The surface this nanobody covers on its target, a cupin domain-containing protein from Micrococcales, is a largely nonpolar helical patch bordered by loops and the start of the chain.

Target sequence: MLHALRMRSTFYCHAELGEPWALEMPAIADSISFHVVTSGICWLRLPDADPRELRAGDLALVPHGLGHDLASTENAAPGPRVDLLPQHYVTEQYSVLHHGGTGRAAQLICGVVSFDDPAARQLMRALPPVIFVGGDTVSAASSIRDTLRLMAGELSRPQPGGEAVATRLADILVVQAIRAWIASDLDAGAGWLGALQDERIGRAL

Starting nanobody: DVQLQASGGGSVQAGGSLRLSCVASQNISNIPVVGWYRQVPGSQRERVALIFAGSIEYAGSVEGRFTISRDNAKNSIYLQMNNLKPEDSAVYYCRAKNNFSYWGQGTQVTVSS

Here is the predicted structure of the unmutated complex.
Amino acid sequence: MLHALRMRSTFYCHAELGEPWALEMPAIADSISFHVVTSGICWLRLPDADPRELRAGDLALVPHGLGHDLASTENAAPGPRVDLLPQHYVTEQYSVLHHGGTGRAAQLICGVVSFDDPAARQLMRALPPVIFVGGDTVSAASSIRDTLRLMAGELSRPQPGGEAVATRLADILVVQAIRAWIASDLDAGAGWLGALQDERIGRAL
Amino acid sequence: DVQLQASGGGSVQAGGSLRLSCVASQNISNIPVVGWYRQVPGSQRERVALIFAGSIEYAGSVEGRFTISRDNAKNSIYLQMNNLKPEDSAVYYCRAKNNFSYWGQGTQVTVSS
Repeated sequence: MLHALRMRSTFYCHAELGEPWALEMPAIADSISFHVVTSGICWLRLPDADPRELRAGDLALVPHGLGHDLASTENAAPGPRVDLLPQHYVTEQYSVLHHGGTGRAAQLICGVVSFDDPAARQLMRALPPVIFVGGDTVSAASSIRDTLRLMAGELSRPQPGGEAVATRLADILVVQAIRAWIASDLDAGAGWLGALQDERIGRAL
Repeated sequence: DVQLQASGGGSVQAGGSLRLSCVASQNISNIPVVGWYRQVPGSQRERVALIFAGSIEYAGSVEGRFTISRDNAKNSIYLQMNNLKPEDSAVYYCRAKNNFSYWGQGTQVTVSS
């Protein structure tokens, strides 16, 4: 299953943002977007889902390549498309974005991972349109942080083959996030008999 | 709002076999993750077998002895357990997962030496 996933990395972005801000992420066929909040707060908004708050250490995937946006608050006005904003490219595949006002700061590491393998498309269609992984997920979160640290080190000091290393780290990150998602509901569903998951069970309490 | 009912547990001598069944209250054909987990008192629940988008994974301790399957027409998840060992004694829980996790109530498996 995950071993058949073959990807081509497209872009990685370190976003330094100040409230108020919002960024539109365009839909990109056959791709996965990921967003890691390294400091501050970010709201992920999709047309057909409730907005979701991400805090420092949280990760979100958008596996179907759906358009979505990121914002400083739940109700922030729509912002510009991220691909139309000026960015400072450190390498071909890593940029720094400064955007927004002078208010509450947030920092994100974002990326878009592209793939063209039919098996990868089938796998991604089986996932939900968005995956959230909390920073307090024990072993999975530490593996994700280690991978992001390696990626940041590689991108900040360009060396021969850096693109190949970054691509492989992105493949690992996607796999790690999917594994964490599979694991992340285990303890919550097992412990409280699903009261947070199911209002019918909550009524029975 | 998926409810899972696990059954098929029991007592068996080492080397024996059991087949666990888990029936869902609703159609689960579109749920991407189904699996079986087990828990010994005082330990964390551990994954035994998983089907994700048609792919199957087993814990190393059960690979070659256990077989997970699903039958979407019957809304059921199965675990065939062969060559059982005392270390396999636990409460076994079935799981179905999309954005939420749905768990069966558990079925006890006891393997005597």

All structures and binding outcomes here come from computer modelling rather than measurement. Numbering runs sequentially along each chain and follows no antibody scheme. Each round makes substitutions in the template, the best nanobody so far.

Q: Is the Pro32His variant predicted to bind less well than the template?

A: Yes, less well. In CDR1, Pro32 rests against the target's Ala126, whereas the histidine variant has no reliable pose. A larger, polar ring may suit this small nonpolar contact poorly.

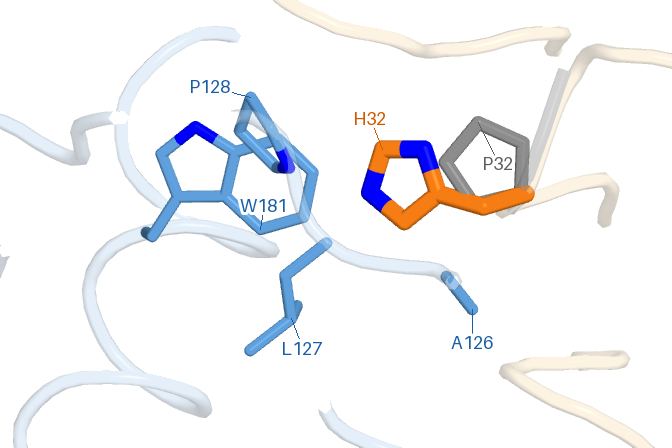
Pro32His overlaid on the earlier pose near Ala126 and Trp181, with the old side chain gray, the new one orange and target residues blue. Here and below, any dashes link polar atoms that lie close in one sampled model; the text goes by what most predictions agree on, which may be fewer bonds.

Q: What is the likely effect of Leu50Pro+Phe52Ile?

A: Likely a loss in binding. Both CDR2 residues lie against the target's Ile182, and Phe52 also meets its Met1, Leu123 and Leu127. The variant cannot be placed with confidence. Proline may distort the strand, and isoleucine offers less surface than phenylalanine; either could be responsible.

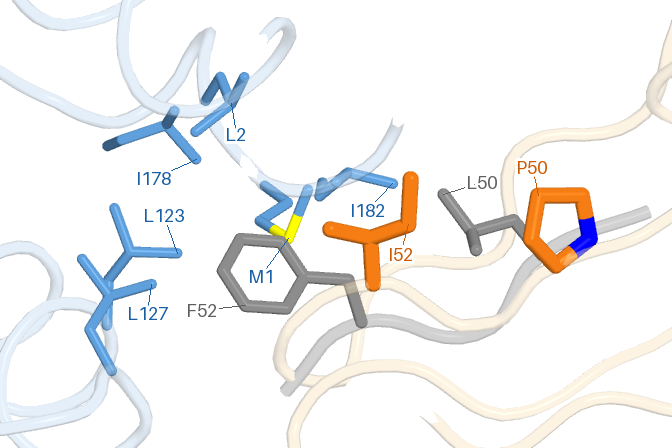
Leu50Pro+Phe52Ile overlaid on the earlier pose near the target's Leu123, Leu127 and Ile182.

Q: Is Phe52Leu+Asn98Phe+Ser101Leu expected to improve binding, or to be a liability?

A: It is a predicted liability. Besides shrinking Phe52, it alters two CDR3 residues: Asn98, which grazes the target's Trp181, and Ser101, which sits against its Asp185. Leucine is an unpromising neighbour for a carboxylate, but with no dependable pose the cause stays open.

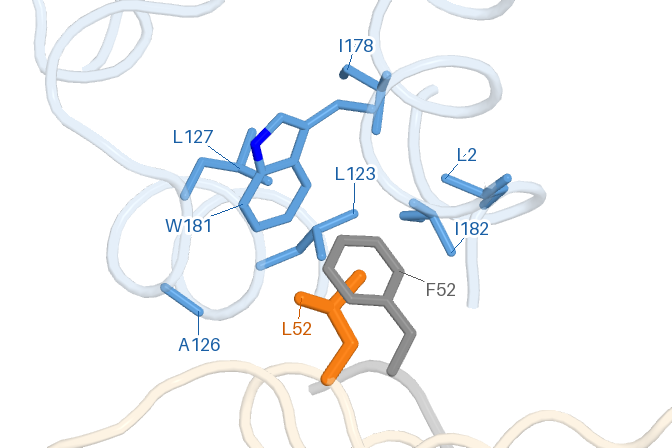
Phe52Leu among the target's Leu123, Leu127, Ile178 and Ile182.

Q: Does the model expect Asn30Asp to bind less well than the template?

A: No, it is predicted to bind better, and becomes the template. Neither side chain at this CDR1 position touches the target steadily, so contacts do not explain the gain.

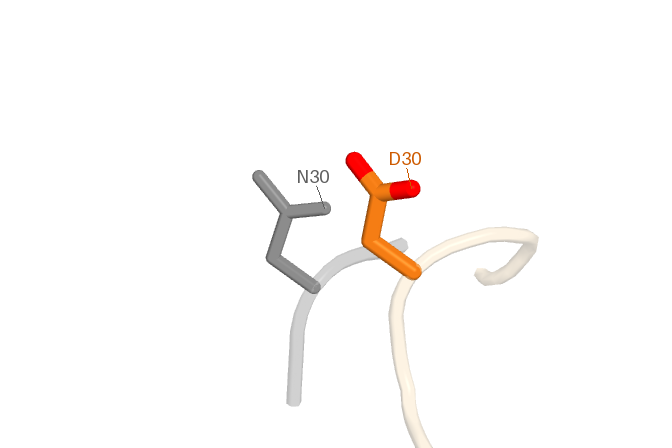
Asn30Asp, with no target residue close enough to draw.

Q: What is Lys97Leu+Ser101Thr likely to do?

A: Likely a large loss in binding. Lys97 lies along the target's Trp181 and Ile182 and hydrogen-bonds to the backbone of Trp181 and Ser184. Ser101 bonds to the target's Ser184 and Asp185. No trustworthy pose emerges. Leucine cannot supply lysine's bonds at this helix end, though threonine's extra methyl may also interfere.

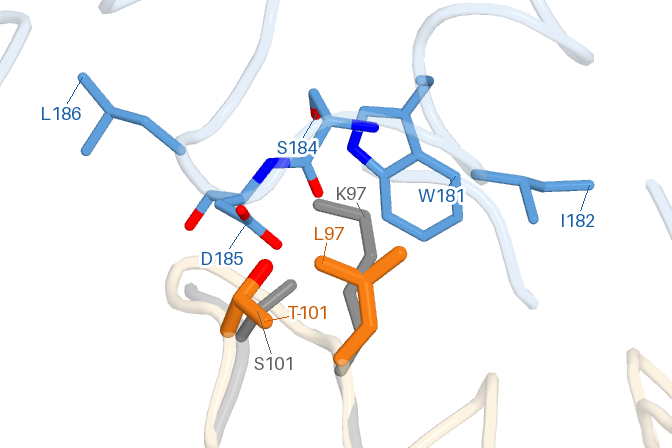
Lys97Leu+Ser101Thr overlaid on the earlier pose near the target's Trp181, Ser184 and Asp185.

Q: In the model, does Leu50Trp help binding or hurt it?

A: It hurts badly. Leu50 contacts the target's Ile182, and with tryptophan the pose becomes uncertain. The bulky indole may be hard to accommodate in this template.

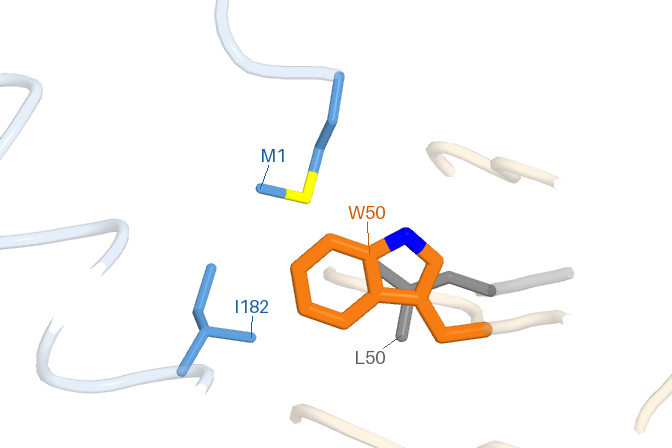
Leu50Trp near the target's Met1 and Ile182.

Q: Is Pro32Val+Arg95Asn predicted to bind less well than the template?

A: Yes, far less well. Pro32 touches the target's Ala126, while CDR3's Arg95 bonds to the target backbone at Ile182 and Ser184 and forms a salt bridge with Asp185. The variant has no settled pose. Asparagine lacks arginine's reach and charge, a plausible cause, but valine may share the blame.

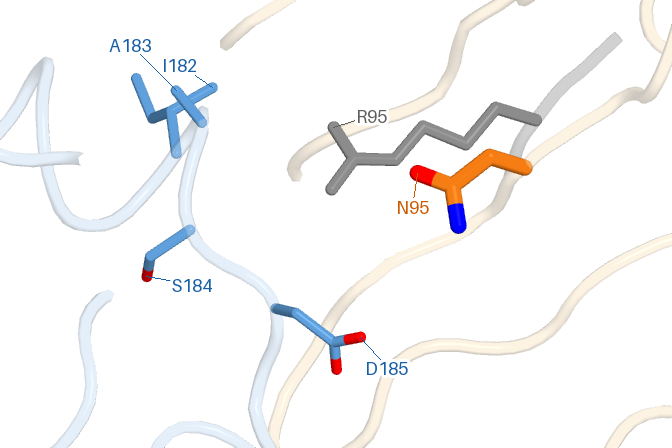
Arg95Asn beside the target's Ile182, Ser184 and Asp185.

Q: What is the likely effect of Ser55Asp?

A: Likely weaker binding. In CDR2, Ser55 touches the target's Met1; with aspartate, the model finds no convincing placement. A charge may be unwelcome in this nonpolar corner.

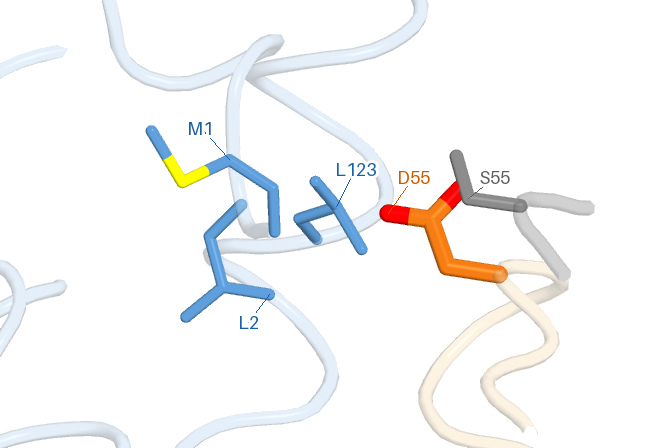
Ser55Asp near the target's Met1, Leu2 and Leu123.

Q: Is Phe100Leu a predicted improvement or a liability?

A: A predicted improvement, and it is carried forward. In CDR3, Phe100 leans on the target's Leu186, whereas leucine only brushes Leu186 and Asp185. Elsewhere, binder Ala53 loses the target's Leu123, but Phe52 reaches its Ile178, and Asn99 bonds to its Trp181 and Val130 backbone. The smaller side chain may let its neighbours settle better.

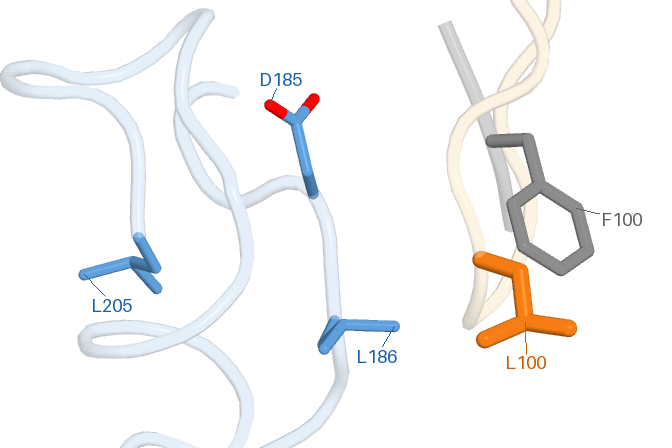
Phe100Leu near the target's Asp185 and Leu186.

Q: Does the model expect Asn98Tyr+Asn99Thr to bind less well than the template?

A: No, it predicts better binding, and both substitutions are kept. The pose shifts. Where Asn98 only skimmed the target's Trp181, Tyr98 nestles against Leu127, Pro128, Leu196, Gln197 and Arg200, its backbone bonding to Trp181 and Gln197. Thr99 trades asparagine's bonds to the target's Val130, Trp181 and Asp187 for packing on Pro128 and Leu193, plus bonds with Leu193 and Gln197.

The binder's Val2, Asn27 and Asp30 also reach the target's Ile201, Arg203 and Arg200, respectively. Covering more nonpolar surface probably helps, though the two substitutions cannot be credited separately.

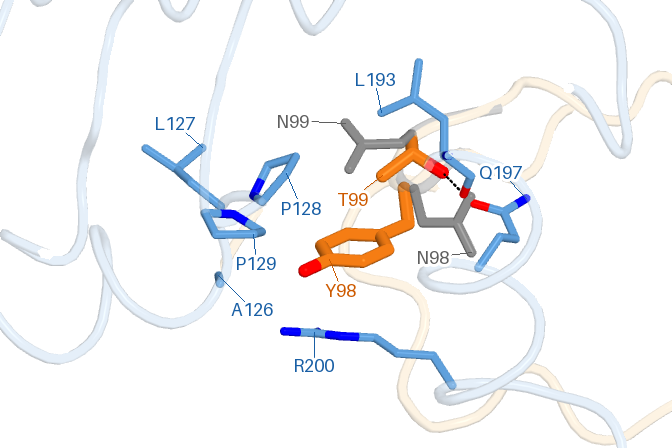
Asn98Tyr+Asn99Thr near the target's Pro128, Leu193 and Gln197, with the old binder overlaid on the new pose.

Q: What is Asp30Asn+Thr99Ser+Leu100Arg likely to do?

A: Likely reduce binding. Asn30 keeps aspartate's contacts with the target's Arg200 but lacks its complementary charge. Ser99 gains a backbone bond with the target's Asp187 but loses Pro128. Arg100 gives up leucine's packing on the target's Leu186, Asp187 and Ala188. Any of these losses could matter.

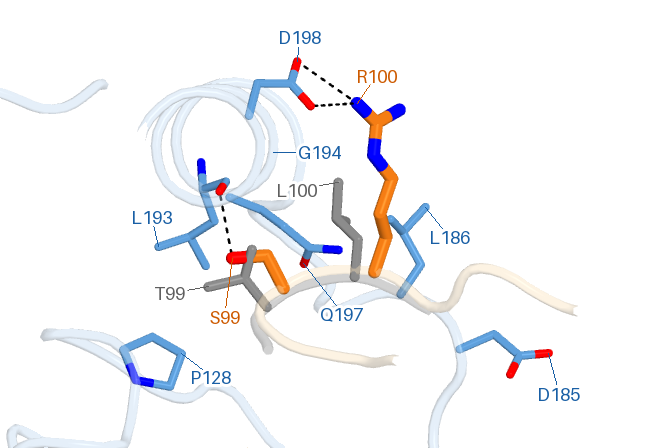
Thr99Ser+Leu100Arg near the target's Pro128, Leu193 and Gln197.

Q: Is Ser55Ile+Leu100Arg expected to improve binding, or to be a liability?

A: Neither; it is predicted to be about neutral, so the template stands. Ser55 has no steady contact in this pose, and isoleucine just reaches the target's Leu123. Arg100 loses the target's Asp187 and Ala188 but forms a salt bridge with Asp198, perhaps an even trade.

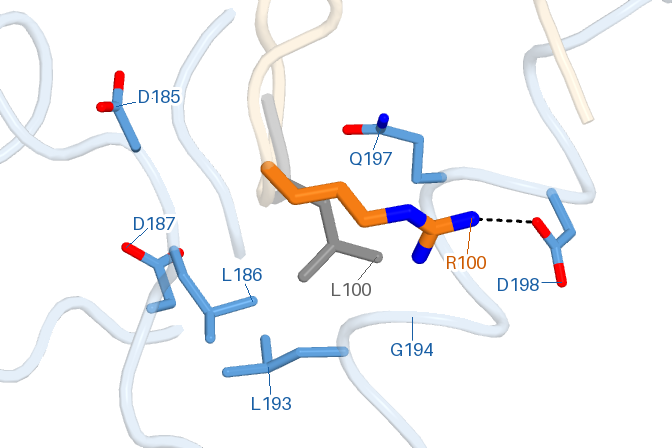
Leu100Arg near the target's Leu186, Gln197 and Asp198.

Q: Is Ser29Glu+Ser101Asn predicted to bind less well than the template?

A: Yes, much less well. In CDR1, Glu29 loses serine's faint contact with the target's Leu205. Asn101 gains a backbone bond to the target's Asp187 but drops serine's bonds to Ser184 and Asp185. Binder Arg95 also loses its salt bridge, and Phe52 and Tyr98 lose contacts with the target's Trp181. Disruption around this helix end is the likelier cause, though neither substitution is tested alone.

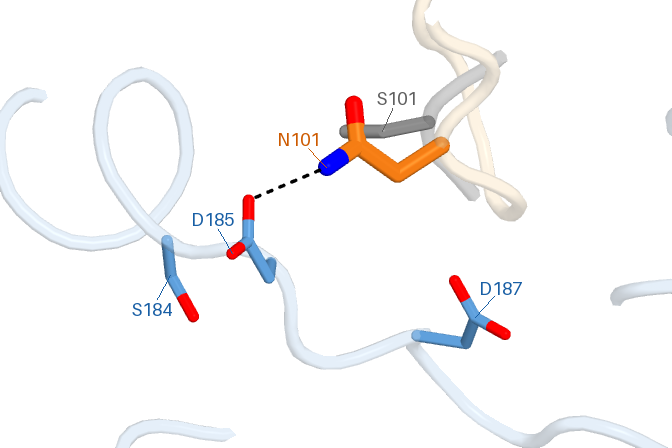
Ser101Asn beside the target's Ser184, Asp185 and Asp187.

Q: What is the likely effect of Leu100Arg alone?

A: Likely no real change, and leucine stays. Arginine keeps the backbone bond to the target's Gln197 and swaps packing on Leu186, Asp187 and Ala188 for a salt bridge with Asp198. This suggests that the Asp30Asn+Thr99Ser+Leu100Arg loss involves position 30 or 99.

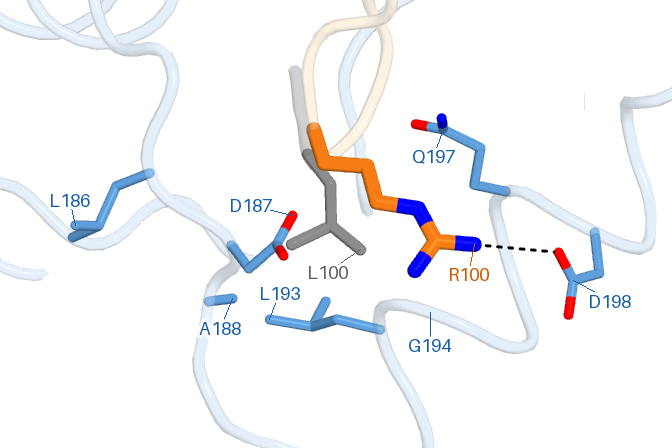
Leu100Arg near the target's Leu186, Ala188 and Asp198.

Q: In the model, does Leu50Trp+Ser55Ile+Glu57Asp help binding or hurt it?

A: It helps, and all three are kept. Trp50 retains leucine's contact with the target's Ile182. Positions 55 and 57 have no steady contacts in the template, but Ile55 now covers the target's Met1, Leu2 and Leu123, and Asp57 touches Met1. Binder Phe52 adds the target's Ala126, while Leu100 exchanges Leu186 for Gly189.

Leu50Trp alone fares badly in an earlier template, and Ser55Ile shows no gain alongside Leu100Arg. The benefit may therefore depend on the combination, or on the shifted pose making room for tryptophan.

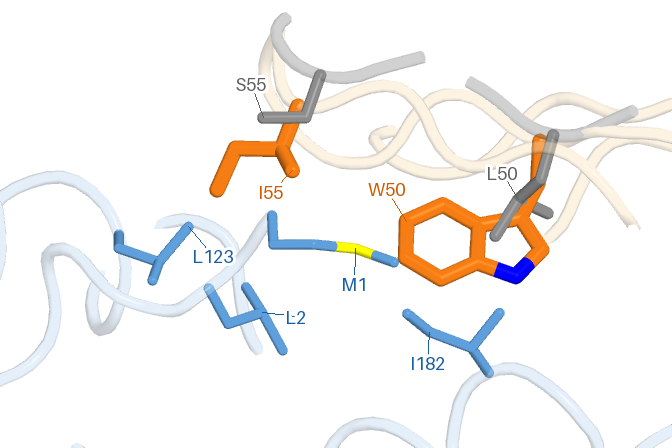
Leu50Trp+Ser55Ile near the target's Met1, Leu2, Leu123 and Ile182.

The best design overall carries Asn30Asp+Leu50Trp+Ser55Ile+Glu57Asp+Asn98Tyr+Asn99Thr+Phe100Leu. It is predicted to bind far better than the starting nanobody, with a confidently modelled interface.

Final nanobody: DVQLQASGGGSVQAGGSLRLSCVASQNISDIPVVGWYRQVPGSQRERVAWIFAGIIDYAGSVEGRFTISRDNAKNSIYLQMNNLKPEDSAVYYCRAKYTLSYWGQGTQVTVSS

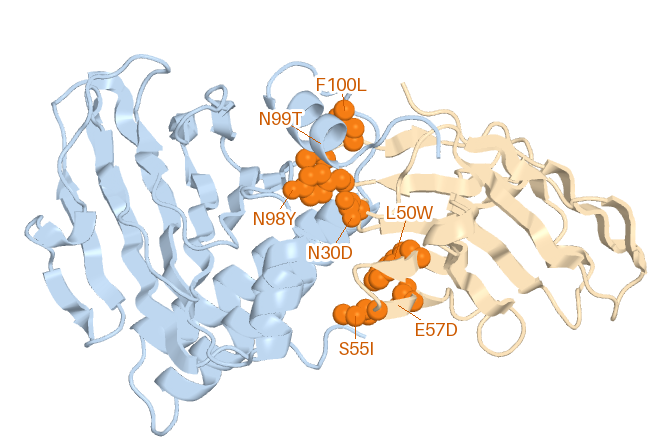
The final complex, with the target pale blue, the binder pale orange and side chains that differ from the start as orange spheres.

The predictions favor a binder that covers nonpolar surface while bonding to the helix end beside it. Binder Phe52 supplies an aromatic ring amid the target's Leu123, Leu127, Ile178, Trp181 and Ile182, flanked by nonpolar Val33, Trp50 and Ile55. Long, positive Arg95 and Lys97 bond to the target backbone from Trp181 to Ser184, with Arg95 pairing with Asp185 and a small Ser101 alongside. Aromatic Tyr98 and compact Thr99 extend the interface over the target's Pro128, Leu193, Leu196 and Gln197. Aspartate is favored at binder position 30, and position 100 accepts leucine or arginine.

The predictions disfavor histidine at binder position 32, aspartate at 55, and tryptophan at 50 on its own in the early template. Every variant replacing Phe52, Arg95, Lys97 or Ser101 also fares worse, although each of those substitutions comes with others.